Biochemist: The target is the aspartate carbamoyltransferase catalytic chain from Burkholderiaceae, possibly one domain of it: MASKVQATPLTQQEFLREAMTTLGMTRAEFAKRISVPIKTLDKWLAPNDTSDFRNMPDVVWAYVREILEWDKKNA

The starting nanobody, numbered sequentially rather than by an antibody scheme, is: EVQLVESGGGLVQPGRSLTLSCAASGFNLRLYASGWYRQAPGKQRELVAAIENGEIKYADSVKGRFTISRDNAKNSIYLQMNSLRPEDTALYYCAAGTVIGRPEYWGQGTQVTVSS

Modelled complex:
Amino acid sequence: MASKVQATPLTQQEFLREAMTTLGMTRAEFAKRISVPIKTLDKWLAPNDTSDFRNMPDVVWAYVREILEWDKKNA
Amino acid sequence: EVQLVESGGGLVQPGRSLTLSCAASGFNLRLYASGWYRQAPGKQRELVAAIENGEIKYADSVKGRFTISRDNAKNSIYLQMNSLRPEDTALYYCAAGTVIGRPEYWGQGTQVTVSS
């Protein structure tokens, strides 16, 4: 399992969870930081195979990356 | 500081294969858009392959021949180039950033020359 070498991009959920961990933020804090309702963040975090799942727009991916970059510069 | 360091370029005959490597330091490459650009003499730099927003994309000219991959433990991306053609001759750059269309970080480049 772990020895499989593939270009598997992070899922949306993995990306968001790792971003929150890197920033040291709770779900509520992160939703506030990115200016979205916590319900929206929870839909982005929902498993893909559930009716609650919602695709995260490309602009949000980029915005979270800008926040990560800002945090790295000010660490 | 952020660094991207490419390696693996060289001179190869048409039809052969080559693997490029790009090691990143100073950030977790997997969290950023990342990929490979190339620039042939007299031409504009072009995106070859990318990992961005949960997806992988390739330039049409390399689909089916080139494969981008990632090794998170080594904080690296790779470009496997099969069935190389003379028109693949270029300086290949590793790139990363917030969006792959306007990368913030570039390596110095590694030369790939495909010639008899």

Where does it sit?

Structural biologist: Across the target's N-terminal loop, around P9, and the helices carrying F15 and E18 and running from D58 to K72. All structures and outcomes here are computed, not measured. Each mutant is built on, and compared with, the best design so far, called the reference.

Biochemist: What is the effect of A33Y on binding?

Structural biologist: Negative, and strongly so in the prediction. Binder A33, in CDR1, only grazes target R65. The mutant has no reliable pose; perhaps a tyrosine ring lacks room there.

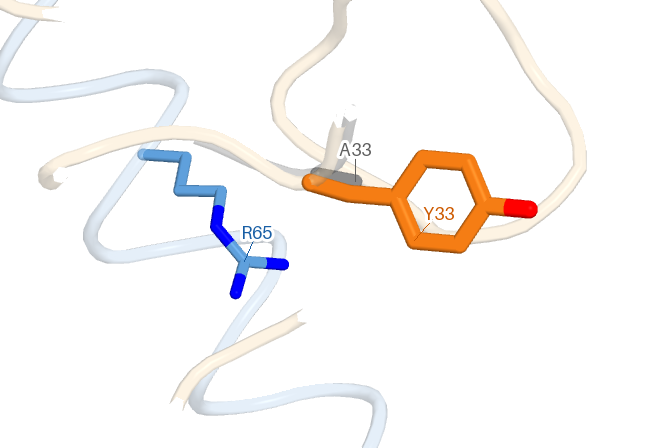
A33Y overlaid on the reference pose near target R65, with the old side chain gray, the new one orange and target residues blue. These views use one predicted model apiece and draw its polar contacts as dashes; the description keeps to bonds found in a majority of the models.

Biochemist: How does N53Y+G97E rank?

Structural biologist: Far below the reference, with no dependable predicted complex. Binder N53, in CDR2, hydrogen-bonds to target D58 and R65 and rests against W61, while CDR3's G97 skims R65. Either larger side chain could disturb that cluster.

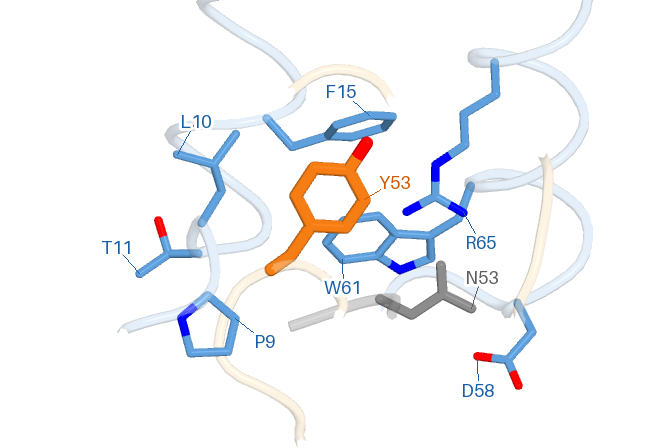
N53Y overlaid on the reference pose near target D58, W61 and R65.

Biochemist: I only have budget for improved binding. Does L31Y+N53F+T98N qualify?

Structural biologist: It doesn't; predicted binding falls sharply, and the pose becomes uncertain. In the reference, CDR1's L31 nestles against target F15, E18 and L68, and CDR3's T98 hydrogen-bonds to target R65 and E66. With binder N53 also replaced, the blame cannot be divided.

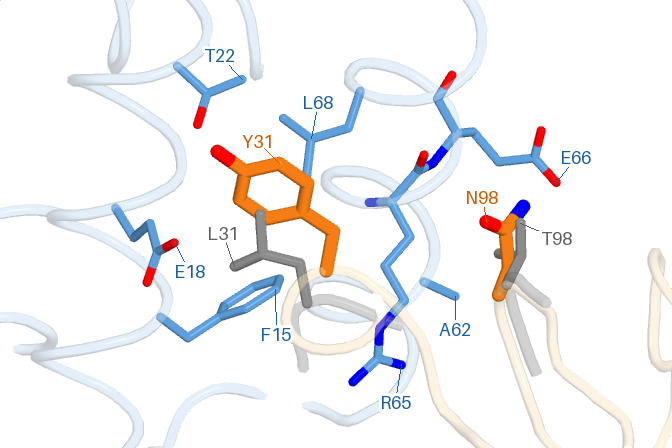
L31Y and T98N overlaid on the reference pose near target F15, E18, R65 and E66.

Biochemist: What does N53F alone do to the strength of the complex?

Structural biologist: It is predicted to weaken it greatly, leaving no trustworthy pose. Phenylalanine cannot reproduce the amide's hydrogen bonds to target D58 and R65, which suggests that they matter.

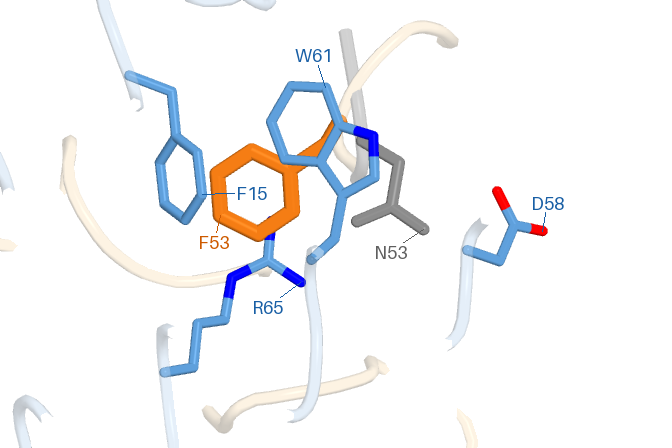
N53F overlaid on the reference pose near target D58, W61 and R65.

Biochemist: Is G54V+E55S favourable?

Structural biologist: No, highly unfavourable as modelled, with no clear placement. Both CDR2 residues brush target P9, and binder G54 also approaches target L10 and W61. Valine might crowd them or resist a backbone shape that glycine allows, but neither replacement is isolated.

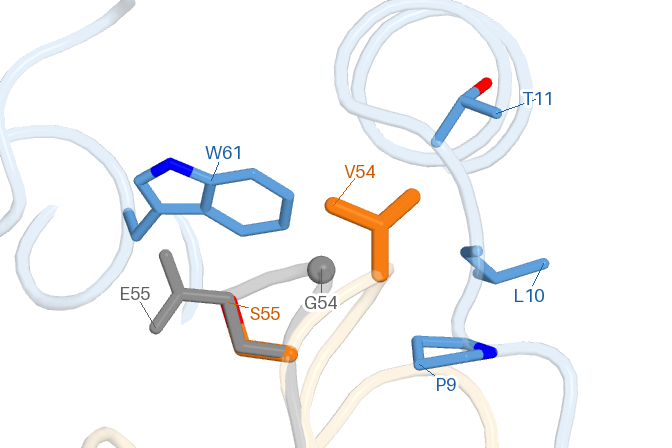
G54V+E55S overlaid on the reference pose near target P9, L10 and W61.

Biochemist: What is the effect of L31Q?

Structural biologist: Strongly negative for predicted binding, and the pose is unresolved. Glutamine is close to leucine in size but polar, so it probably suits the hydrophobic surface of target F15 and L68 poorly.

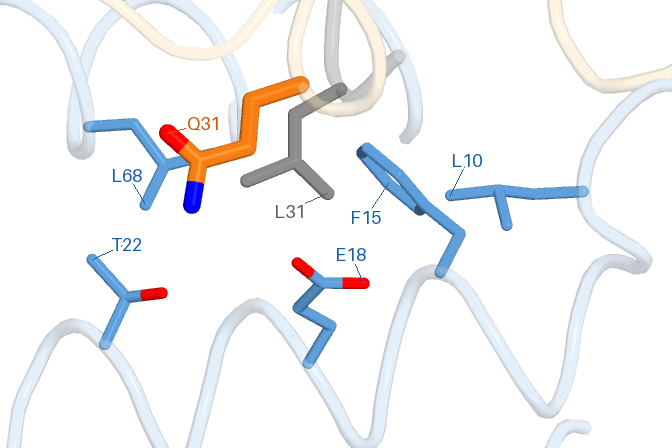
L31Q overlaid on the reference pose near target F15, E18 and L68.

Biochemist: Where does E55M+G97Y rank?

Structural biologist: Far below the reference, without a convincing modelled complex. Binder E55 and G97 scarcely reach target P9 and R65, respectively, so lost contacts explain little. Added bulk at 97 is one possible cause.

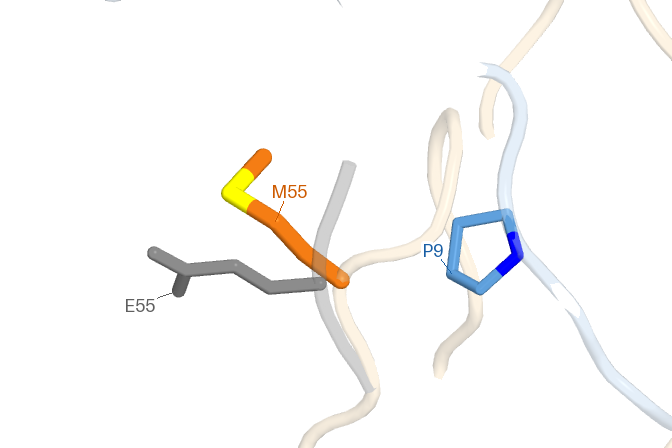
E55M overlaid on the reference pose near target P9.

Biochemist: Does R30A qualify for my budget?

Structural biologist: It qualifies; predicted binding rises greatly, and this becomes the reference. CDR1's R30 lies against target L10 and forms a salt bridge with E18; alanine keeps only the L10 contact. That alone doesn't explain a gain, though accommodating the long, flexible arginine may cost more than its salt bridge returns.

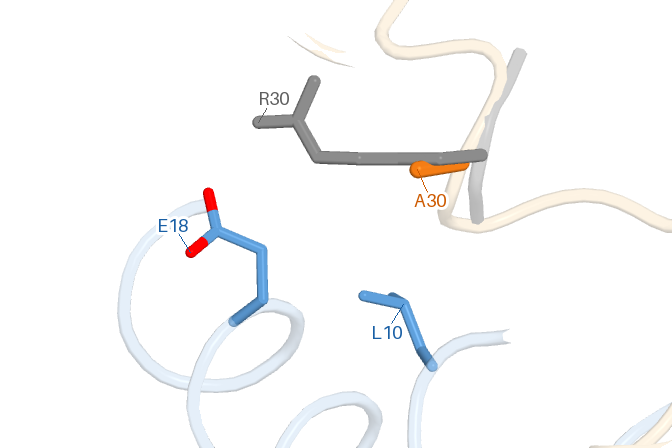
R30A beside target L10 and E18.

Biochemist: What does N28H+N53Q+Y105F do to the complex?

Structural biologist: It weakens it severely in the prediction, and no pose is dependable. CDR1's N28 hardly meets target E18, whereas CDR3's Y105 hydrogen-bonds to target E69 and K72. Removing that hydroxyl or lengthening the amide at binder position 53 could each spoil hydrogen bonding.

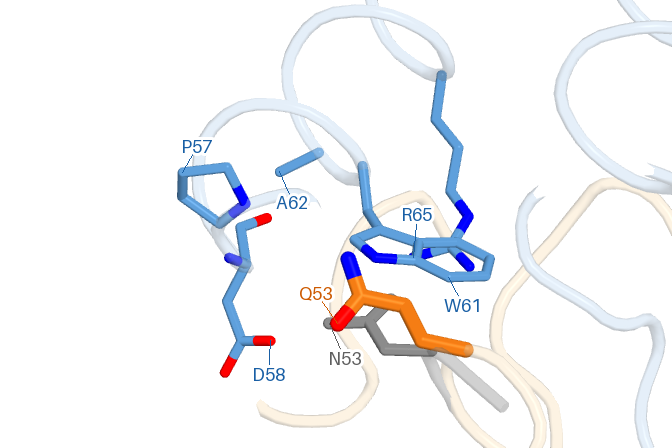
N53Q overlaid on the reference pose near target D58, W61 and R65.

Biochemist: Is N28R+E55A+I56V a favourable change?

Structural biologist: No, it is predicted to be unfavourable. Binder R28 gains a salt bridge to target E18, and binder D71 now touches target V5. In CDR2, A55 still skims target P9 and V56 still leans on it. These contacts leave the decline unexplained.

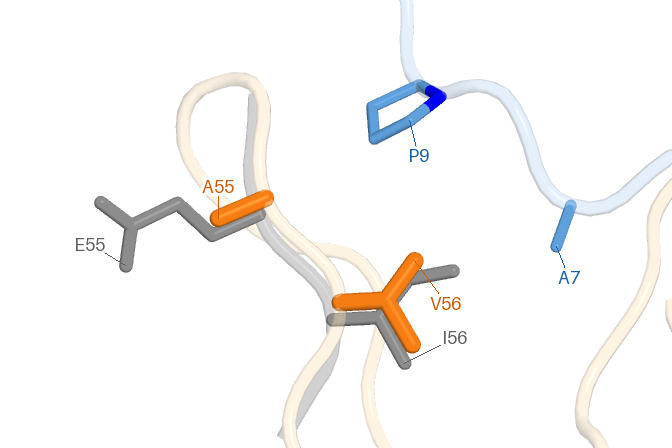
I56V and E55A beside target A7 and P9.

Biochemist: What is the effect of I51L+I56V?

Structural biologist: Positive, as predicted, so both replacements are carried forward. CDR2's L51 keeps contact with target P9, while the shorter V56 only brushes that loop. Binder N28 gains a hydrogen bond to target E18, and binder L31 and R70 reach target A19 and Q6, respectively. The pair may let the whole interface settle better.

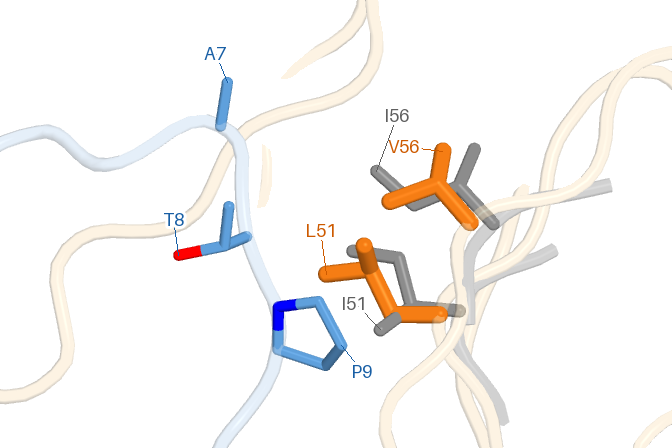
I51L+I56V beside target A7, T8 and P9.

Biochemist: How does L51F+G101S+E104S rank?

Structural biologist: Above the reference in predicted binding, and it takes over that role. Binder F51 spreads across target A7, T8 and P9, and binder V56 closes on P9 again. Neither CDR3 serine makes a steady contact, but a negative charge near target E66 disappears. Broader packing, less repulsion or both could contribute.

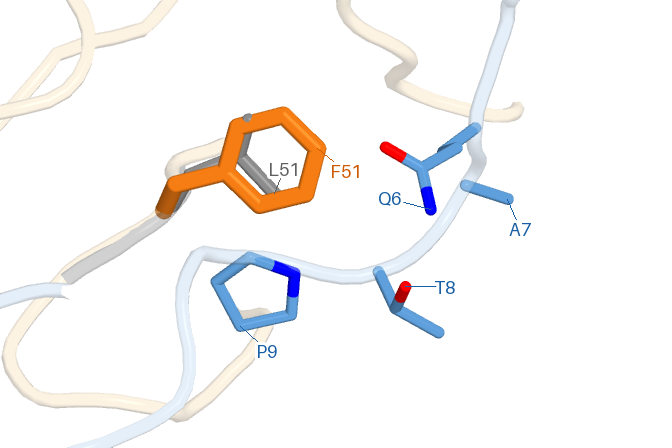
L51F beside target Q6, A7, T8 and P9.

Biochemist: Does Y32N+A33D+N53I earn a place in the budget?

Structural biologist: It doesn't; expected binding drops steeply, with no credible pose. The mutant removes CDR1's Y32, which touches and hydrogen-bonds to target E69, along with the amide of binder N53. It also adds a charge at 33, so several causes are plausible.

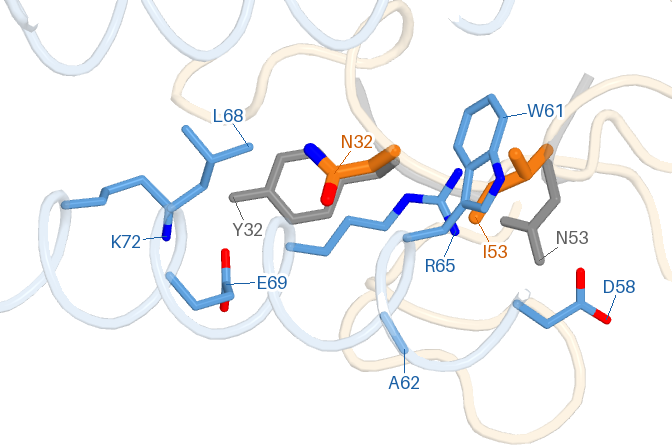
N53I and Y32N overlaid on the reference pose near target D58, W61, R65 and E69.

Biochemist: What does N53F+V56I do to the strength of the complex?

Structural biologist: It is predicted to weaken it greatly. Binder F53 lies against target D58 and W61, but the hydrogen bonds to D58 and R65 vanish. Binder I56 reaches target T8, while binder F51 loses target A7. Given the outcome of N53F alone, that replacement is the likelier cause.

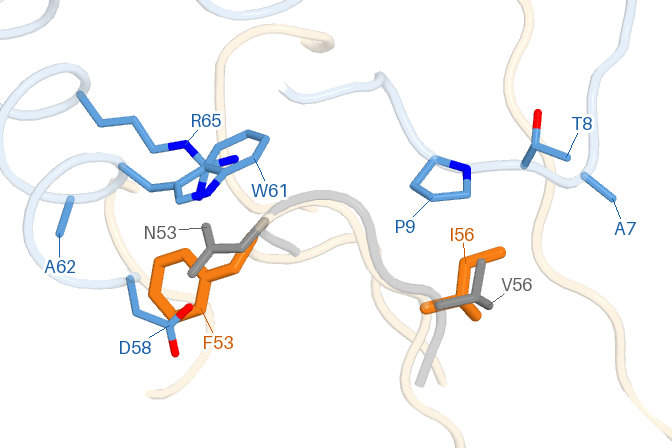
N53F+V56I beside target T8, P9, D58, W61 and R65.

Biochemist: Is L31W favourable?

Structural biologist: No, very unfavourable as computed. Tryptophan hydrogen-bonds to target E18 and reaches T22, but gives up F15 and A19. Binder A30 also loses target L10, and binder Y105 its hydrogen bond to target K72. The ring seems too large for the space leucine fills.

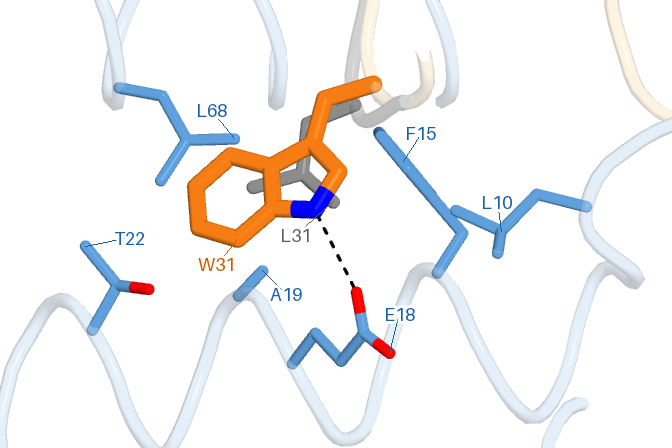
L31W beside target F15, E18, A19, T22 and L68.

Biochemist: What is the effect of F51R?

Structural biologist: Strongly negative, by prediction. Arginine merely grazes target T8 and P9, and binder N28 and R70 lose hydrogen bonds to target E18 and the P9 backbone, respectively. This stretch of loop apparently prefers a nonpolar partner, as proline rings often do.

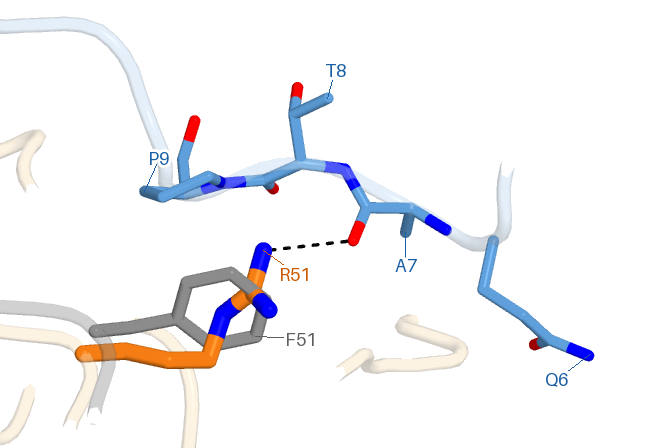
F51R beside target A7, T8 and P9.

Biochemist: Where does N28T+F51I+N53F rank?

Structural biologist: Far below the reference in predicted binding. Binder T28 lets go of target E18, I51 retains only target P9, and F53 lacks the hydrogen bonds to target D58 and R65. New bonds from binder T98 and S104 to target E69 evidently don't compensate.

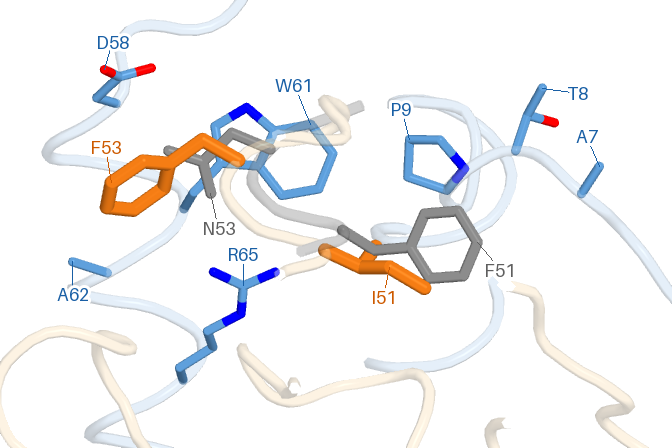
N53F and F51I beside target P9, D58, W61 and R65.

Biochemist: Does N53I+T98N qualify for the budget?

Structural biologist: It doesn't; modelled binding falls a long way. Binder N98 keeps hydrogen bonds to target R65 and E66 and adds one to the A62 backbone. Binder I53 touches target D58 and W61 but makes no hydrogen bonds. That loss fits the other mutants at 53, although N98 may share the blame.

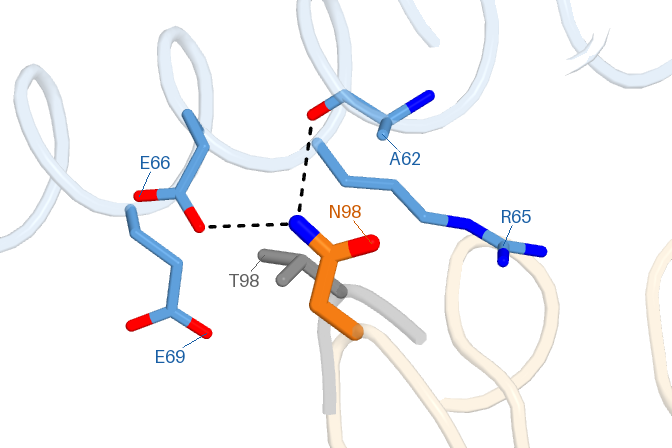
T98N beside target A62, R65, E66 and E69.

Biochemist: Which design is best overall?

Structural biologist: The one carrying R30A+I51F+I56V+G101S+E104S, which ranks far above the start and has a confidently predicted interface: EVQLVESGGGLVQPGRSLTLSCAASGFNLALYASGWYRQAPGKQRELVAAFENGEVKYADSVKGRFTISRDNAKNSIYLQMNSLRPEDTALYYCAAGTVISRPSYWGQGTQVTVSS

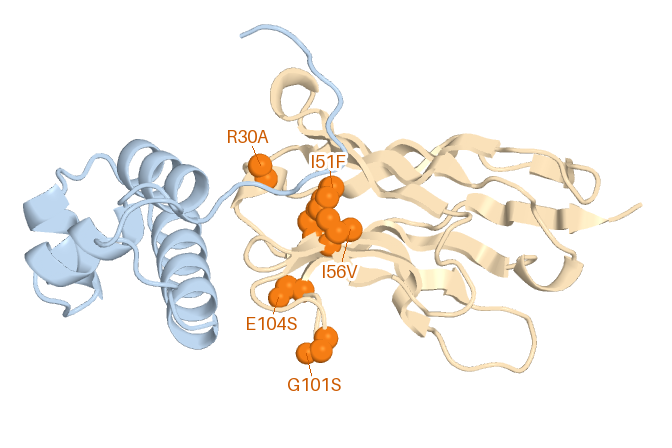
The whole final complex, with the target pale blue, the binder pale orange and side chains that differ from the start as orange spheres.

Biochemist: What does this target want from a binder?

Structural biologist: The predictions favour leucine at 31 against target F15 and L68, asparagine at 53 bonding to target D58 and R65, and alanine over arginine at 30. At 51 they favour a nonpolar side chain along target A7 to P9, phenylalanine in the best design, accompanied by V56 and an uncharged residue at 104.

Around these, binder Y32, T98 and Y105 hydrogen-bond along the target helix from R65 to K72, binder N28 bonds to target E18, and framework R70 and D71 hold the target's N-terminal loop, though no mutant isolates their contributions.

The predictions argue against glutamine or tryptophan at 31, arginine at 51 and giving up N53. They also disfavour bulk at 33 and, less certainly, at binder G54 and G97. A salt bridge to target E18 is no assurance of better predicted binding.